Biochemist: The target is the sigma 54 modulation protein / S30EA ribosomal protein from Alphaproteobacteria.

Target sequence: MLVQINTDNRVEGNEVANAAIEERLRERLSRFADRLTRVEVHVRDVDGDRNGGQGIAVSLEARPAGGQPIAVNDQAATVDSAVAGALRKAVDILDRSFAKQDAVR

Starting nanobody, numbered sequentially along the chain: EVQLVESGGGLVQPGRSLTLSCAASGSITDRDIMGWYRQAPGKQRELVAAIFGKATLYADSVKGRFTISRDNAKNSIYLQMNSLRPEDTALYYCARFELTYGYTVYWGQGTQVTVSS

Co-folded model of the target and the binder:
Amino acid sequence: MLVQINTDNRVEGNEVANAAIEERLRERLSRFADRLTRVEVHVRDVDGDRNGGQGIAVSLEARPAGGQPIAVNDQAATVDSAVAGALRKAVDILDRSFAKQDAVR
Amino acid sequence: EVQLVESGGGLVQPGRSLTLSCAASGSITDRDIMGWYRQAPGKQRELVAAIFGKATLYADSVKGRFTISRDNAKNSIYLQMNSLRPEDTALYYCARFELTYGYTVYWGQGTQVTVSS
């Protein structure tokens, strides 16, 4: 499972922070790791009128070895919370998608 | 606010070992991202080691010689430095990373390690 973390130019990159996010992704998605080829995460600073505690947006795309990619997003006041929210949504979708796929077989 | 206090630095001979400690004023958990950086005179501050969850990250120059660990009950991280070399001479800083607005790093004041024969 290939994992890629991308930040926009308004979120300063950090080698340690990116490695920590990747580790969280791998840990949370570990039971899907042999069924996923790629997970891509984008972290963005979203300003303006959403500044009431929701300044970070995360999008996550997971690509199964077979079937359609899934995409989720979440927003929160912090990178930590937005990543956790996106991961929860991704786990929920992958659970349903794979359970449905396995039942047809 | 979290304050970081390093200790354990000193003067040691090449080939010897030293353990650095960093105490945090607030509680730390496995979800915290912490590490050690070092800065030699006239050089940029560089990553030495980091710990996050069950994972660690090491600079290539210290792999196999240095070990980072965490004790959540003592709100502390440690750096075990074995087989020390003169090029390990630097001011060693404890760092805490927060994934808040962006990637924020909080620094301690540093502890000096000098490796000299």
């Amino acid at each position: 499972m290939l994992v890629q973390i991308n930040t926009d130019n308004r979120v300063e990159g950090n080698e340690v922070a990116n490695a920590a996010i990747e580790e969280r992704l791998r840990e949370r998605l570990s039971r899907f790791a042999d069924r996923l080829t790629r997970v891509e995460v984008h972290v963005r600073d979203v300003d303006g009128d959403r500044n009431g505690g929701q300044g970070i947006a995360v999008s996550l795309e997971a690509r199964p070895a077979g079937g359609q990619p899934i995409a989720v997003n979440d927003q929160a006041a912090t990178v930590d919370s937005a990543v956790a929210g996106a991961l929860r949504k991704a786990v929920d979708i992958l659970d349903r998608s794979f359970a449905k796929q396995d039942a047809v077989r | 606010e979290v304050q970081l206090v390093e200790s354990g630095g000193g003067l040691v001979q090449p080939g010897r070992s030293l353990t650095l400690s960093c105490a945090a004023s607030g509680s730390i958990t496995d979800r915290d991202i912490m590490g050690w950086y070092r800065q030699a005179p006239g050089k940029q501050r560089e990553l030495v080691a980091a710990i996050f969850g069950k994972a660690t990250l090491y600079a290539d120059s210290v792999k196999g010689r240095f070990t980072i660990s965490r004790d959540n009950a003592k709100n502390s991280i440690y750096l075990q430095m074995n087989s020390l070399r003169p090029e390990d001479t630097a001011l060693y800083y404890c760092a805490r990373f927060e994934l808040t607005y962006g990637y924020t790093v909080y620094w301690g004041q540093g502890t000096q390690v000098t490796v000299s024969s």

Structural biologist: Every structure and change in binding here is a prediction, not a measurement.

Biochemist: The first design makes the replacement R31D in CDR1. What happens?

Structural biologist: Binder Arg31 has a backbone hydrogen bond to target Arg24. The replacement is predicted to be tolerated, with no clear gain, so the starting design remains the running best. Asp31 only grazes Arg24, which suggests that the bond contributes little.

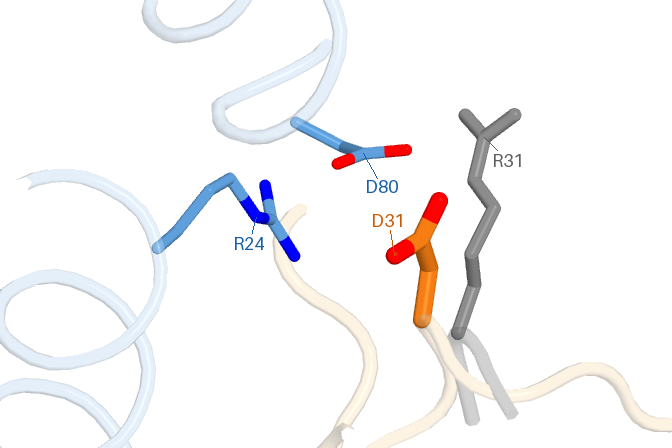
R31D beside target Arg24 and Asp80, with the old side chain gray, the new one orange and target residues blue. Each close-up shows one of several predicted models, with close polar atoms joined by dashes; the description keeps to bonds found in a majority of the models.

Biochemist: What about Y103I, in CDR3?

Structural biologist: Tyr103 lies against target Thr7, Gly13, Asn14, Ala17 and Val79, and hydrogen-bonds to Asn18. Isoleucine is expected to help, and this design becomes the running best. Ile103 keeps Asn14 and Ala17 and reaches target Val11, while framework Arg45 comes against target Glu12. A smaller hydrophobic group may settle better where the target's loop meets its helix.

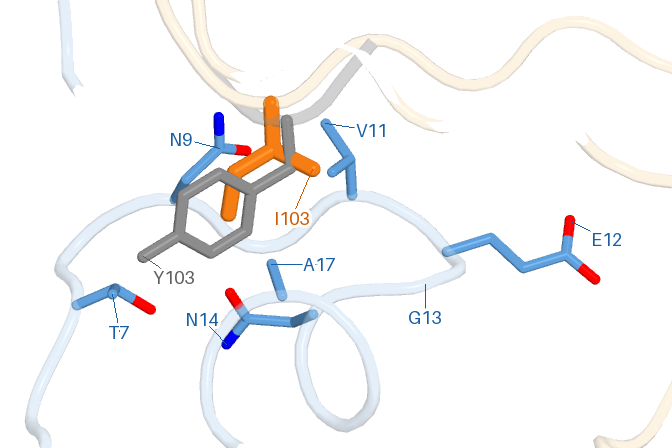
Y103I among target Thr7, Val11, Gly13, Asn14 and Ala17.

Biochemist: With Ile103 carried forward, what does L99H do in the same loop?

Structural biologist: Leu99 rests on target Val79, and its backbone hydrogen-bonds to that of target Asp80. Histidine is predicted to be severely damaging. It touches target Ala17 and Val79, but the backbone bond disappears, as do the contacts of binder Arg45 with target Glu12 and binder Phe97 with target Gly13. A flat, polar ring probably fits this nonpolar patch poorly.

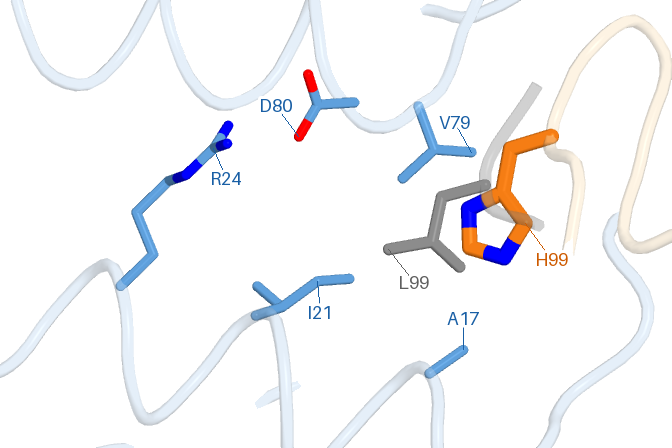
L99H with target Ala17, Ile21, Val79 and Asp80.

Biochemist: And next door, T100F?

Structural biologist: Thr100 makes a backbone-to-backbone hydrogen bond with target Val79. This replacement is expected to hurt. Phe100 keeps the bond and adds contact with target Thr78, so the contacts alone don't explain the result. Perhaps the loop accommodates the bulk poorly.

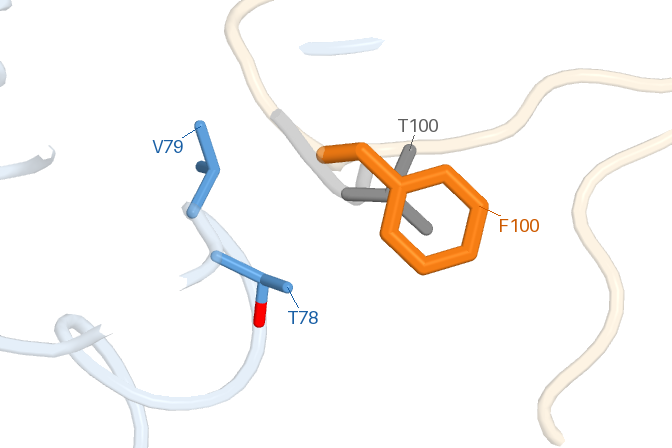
T100F beside target Thr78 and Val79.

Biochemist: How does G102P, also in CDR3, fare?

Structural biologist: Gly102 only brushes target Ile56 and Val79. Proline is predicted to be neutral and is not carried forward. It meets target Val11, binder Leu99 reaches target Ala17, and binder Tyr101 touches target Thr7 and hydrogen-bonds to the backbone of target Asp8. However, binder Arg45, Phe97 and Thr100 give up interactions with target Glu12, Gly13 and Val79, respectively. The gains and losses may cancel.

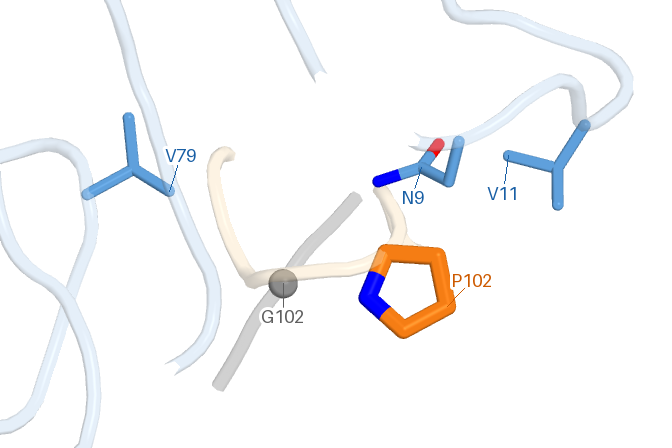
G102P with target Asn9, Val11 and Val79.

Biochemist: What does A50L do in CDR2?

Structural biologist: Ala50 sits against Val16 on a target helix. Leucine is expected to hurt badly, and no reliable bound arrangement emerges. There are thus no new contacts to interpret, but there is probably room for little more than a methyl group.

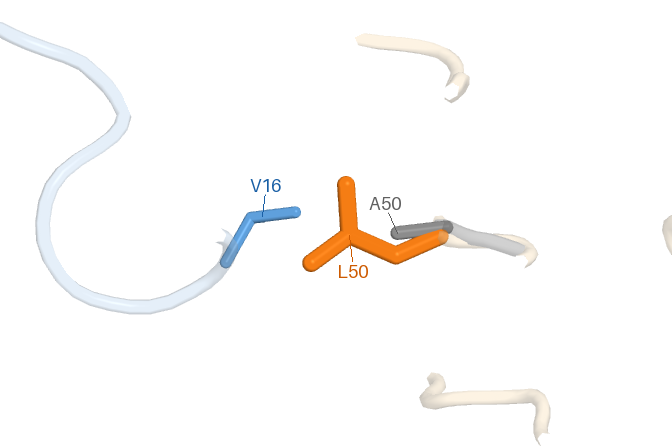
A50L laid onto the earlier design's pose, beside target Val16.

Biochemist: And F52V, in the same loop?

Structural biologist: Phe52 covers Ala19, Ala20 and Glu23 on that target helix. Valine is predicted to be tolerated, leaving the running best unchanged. It retains Ala20 and Glu23. Binder Arg31 engages target Arg24 and binder Leu99 reaches target Ala17, possibly offsetting lost contacts with target Glu12, Gly13 and Ala19.

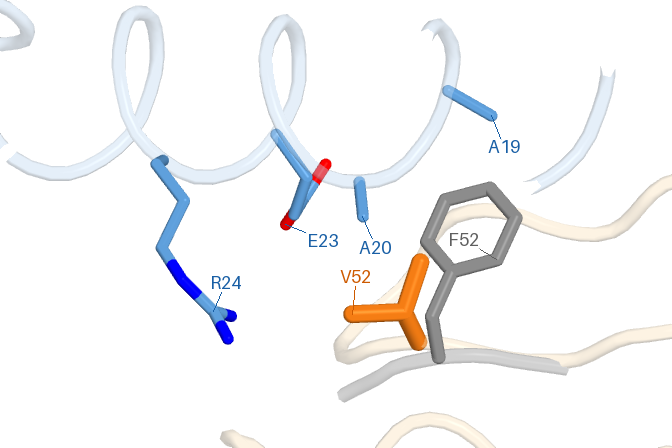
F52V with target Ala19, Ala20, Glu23 and Arg24.

Biochemist: What if the replacement there is F52M?

Structural biologist: Exchanging the same ring for methionine is predicted to be damaging. Met52 keeps target Ala19 and Ala20 but misses Glu23. Binder Leu99 and Ile103 gain contacts, while binder Arg45 no longer lies against target Glu12. Since phenylalanine and valine both touch Glu23, that contact may matter.

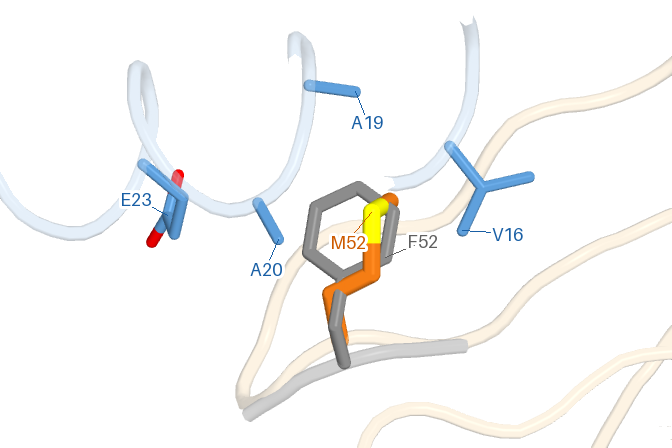
F52M with target Val16, Ala19, Ala20 and Glu23.

Biochemist: Further along CDR2, how about L57N?

Structural biologist: Leu57 leans on target Val16. Asparagine is expected to hurt. It loses Val16 and merely skims target Ala19, probably because a polar amide is a poor substitute for leucine against a hydrophobic side chain.

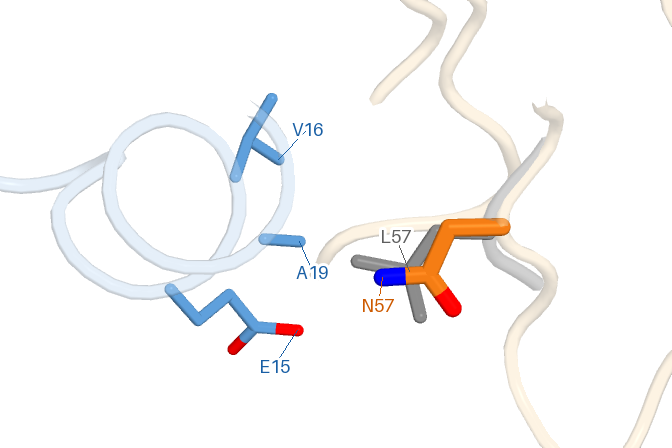
L57N near target Glu15, Val16 and Ala19.

Biochemist: Back in CDR3, what comes of V105K?

Structural biologist: Val105 makes only glancing contact with target Glu12 and Gly13. Lysine is predicted to be damaging. It forms no salt bridge with Glu12 and scarcely reaches target Asn14. Binder Arg31 gains a salt bridge to target Asp80, but binder Arg45 loses its own to Glu12, and binder Phe97 leaves Gly13. The added charge may unsettle this edge of the interface.

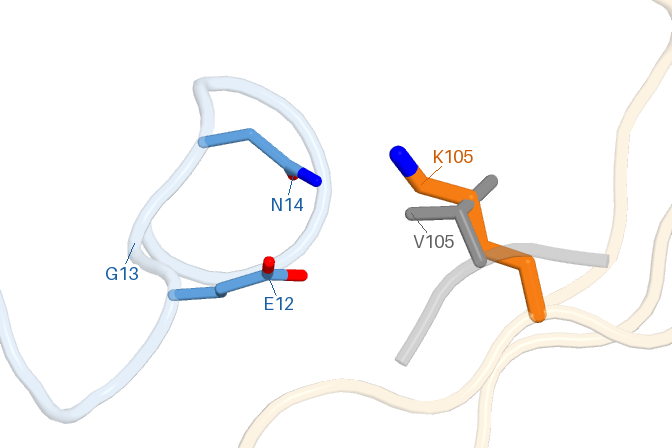
V105K near target Glu12, Gly13 and Asn14.

Biochemist: And L57Y, in CDR2?

Structural biologist: This again replaces the leucine resting on target Val16. Tyrosine is expected to hurt greatly, and the nanobody cannot be placed on the target with confidence. Taken with asparagine, this suggests that the position needs both hydrophobicity and moderate size.

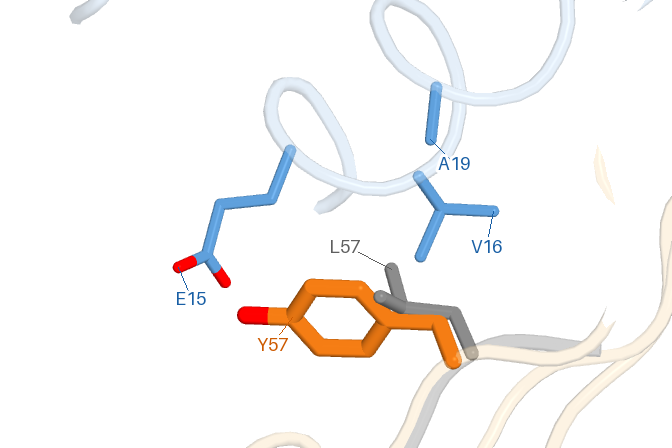
L57Y with target Glu15, Val16 and Ala19.

Biochemist: How does F52L compare with the running best?

Structural biologist: The phenylalanine spans target Ala19, Ala20 and Glu23, and leucine in its place is predicted to be damaging. Like methionine, it keeps the alanines and loses Glu23. Packing also lapses between binder Arg45 and target Glu12, and between binder Ile103 and target Val11. Hydrophobicity alone seems insufficient here.

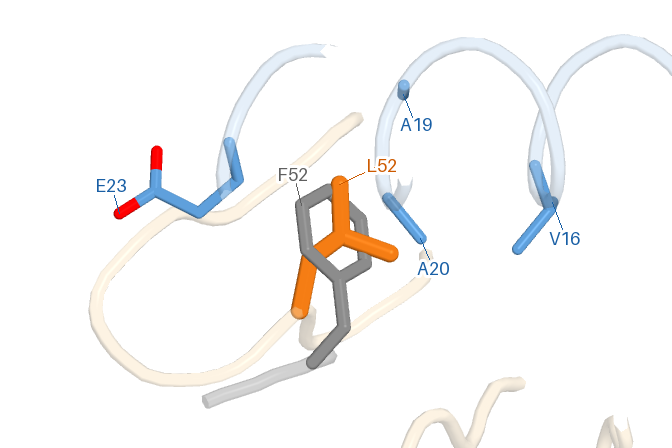
F52L beside target Val16, Ala19, Ala20 and Glu23.

Biochemist: What about L99K in CDR3?

Structural biologist: Leu99 contacts target Val79 and bonds to the backbone of target Asp80. Lysine is predicted to be highly damaging, with no trustworthy model of the complex. Despite the nearby aspartate, it would probably put a charge on a nonpolar surface, where shedding water is costly.

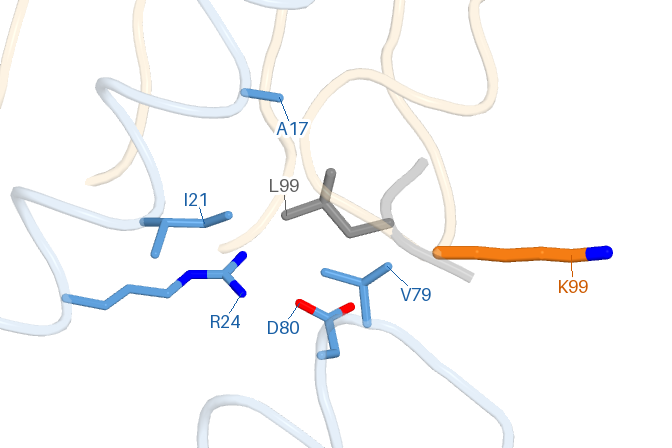
L99K laid onto the earlier design's pose, with target Ala17, Ile21, Val79 and Asp80.

Biochemist: And T100G beside it?

Structural biologist: Thr100 holds target Val79 through their backbones. Glycine is predicted to be advantageous and joins Ile103 in the running best. The hydrogen bond survives, and binder Leu99 now presses against target Asp80, though binder Ile103 leaves target Asn14. Given the phenylalanine result, less bulk or more backbone freedom may let the loop seat better.

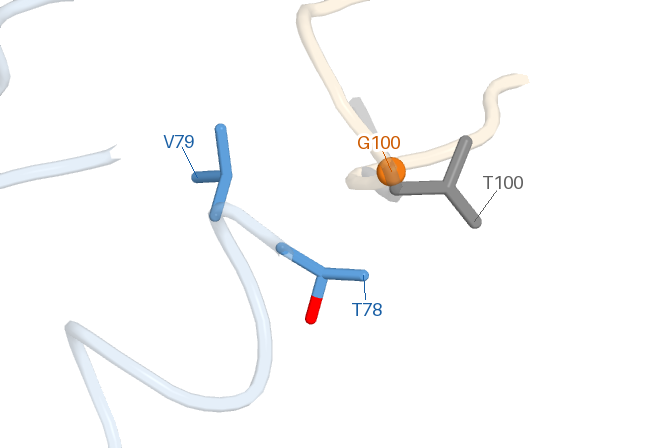
T100G next to target Thr78 and Val79.

Biochemist: On that background, what does F97V do in CDR3?

Structural biologist: Phe97 touches target Gly13 and Val16. Valine is expected to help, giving a new running best. It keeps only Val16, while binder Leu99 gains target Ala17. A smaller side chain may let the loop approach the helix more comfortably.

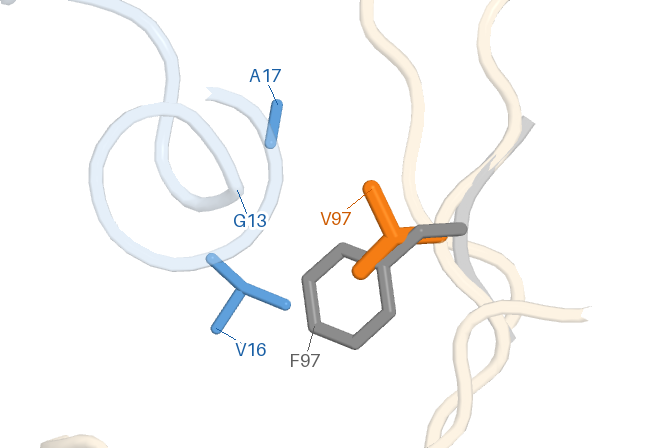
F97V with target Gly13, Val16 and Ala17.

Biochemist: How does L99N fare in this design?

Structural biologist: Leu99 now nestles against target Ala17, Val79 and Asp80, with backbone-to-backbone hydrogen bonds to Val79 and Asp80. Asparagine is expected to hurt severely. It retains only the packing against Val79. Binder Arg31 also loses its links to target Arg24 and Asp80, and binder Ile103 leaves target Thr7. A polar amide apparently cannot anchor the loop.

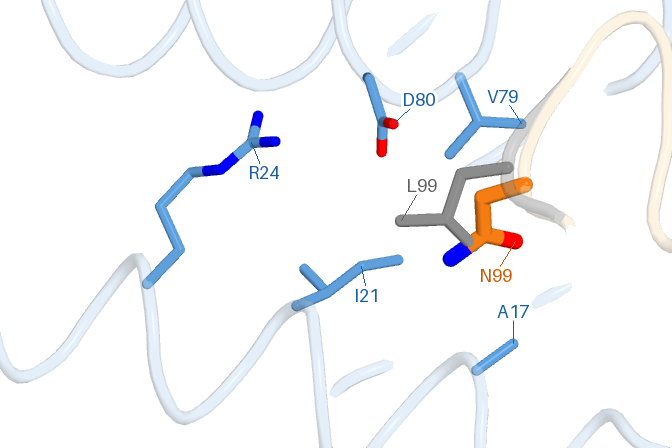
L99N among target Ala17, Arg24, Val79 and Asp80.

Biochemist: And L99I?

Structural biologist: That swaps the same leucine, with its packing and backbone bonds, for an isomer. The replacement is predicted to be strongly damaging. Ile99 touches target Ala17, Ile21 and Val79, but the backbone bonds vanish. Binder Tyr101 moves from target Ala77 and Thr78 to Asp45, Gly55 and Ile56, and binder Arg31 loses its bond to target Arg24. Branching next to the backbone may distort the loop, so leucine's shape seems to matter as well as its hydrophobicity.

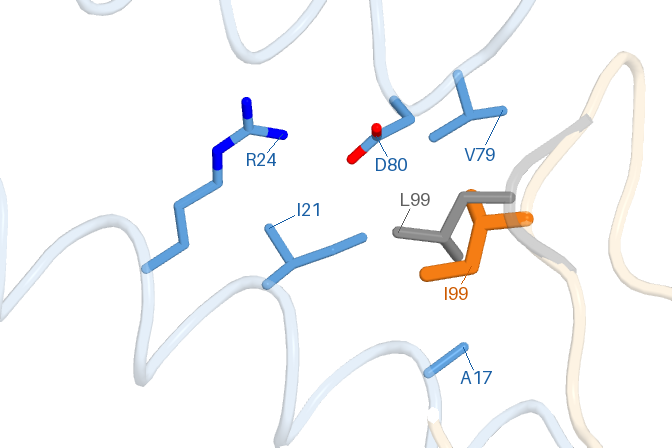
L99I among target Ala17, Ile21, Val79 and Asp80.

Biochemist: Which design is best overall?

Structural biologist: The one combining Y103I, T100G and F97V. It is predicted to bind far better than the start, and its interface is modelled with confidence.

Its sequence is: EVQLVESGGGLVQPGRSLTLSCAASGSITDRDIMGWYRQAPGKQRELVAAIFGKATLYADSVKGRFTISRDNAKNSIYLQMNSLRPEDTALYYCARVELGYGITVYWGQGTQVTVSS

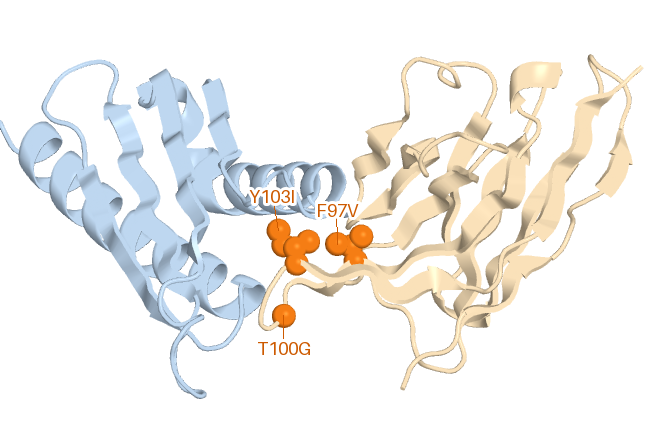
The whole final complex, with the target pale blue, the binder pale orange and the side chains changed by F97V, T100G and Y103I as orange spheres.

Biochemist: So what does this target want from a binder?

Structural biologist: The predictions favor nonpolar cover for the target helix around Val16, Ala17 and Ala20, together with backbone pairing to target Val79 and Asp80. Binder Leu99 links the two, and every alternative tried there is expected to hurt greatly. Around it, compact residues are favored: valine at 97, glycine at 100 and isoleucine at 103.

Binder Leu47, Ala50, Leu57 and Val97 surround target Val16, with a small side chain preferred at 50 and a medium aliphatic one at 57. At binder position 52, phenylalanine or valine serves, each reaching target Glu23. Salt bridges from binder Arg45 to target Glu12 and binder Arg31 to target Asp80 flank the modelled interface, though their individual worth is uncertain.

In the binder, the predictions argue against extra bulk at 50, 57 or 100, a polar amide at 57, methionine or leucine at 52, lysine at 105, and anything that disrupts the backbone pairing at 99.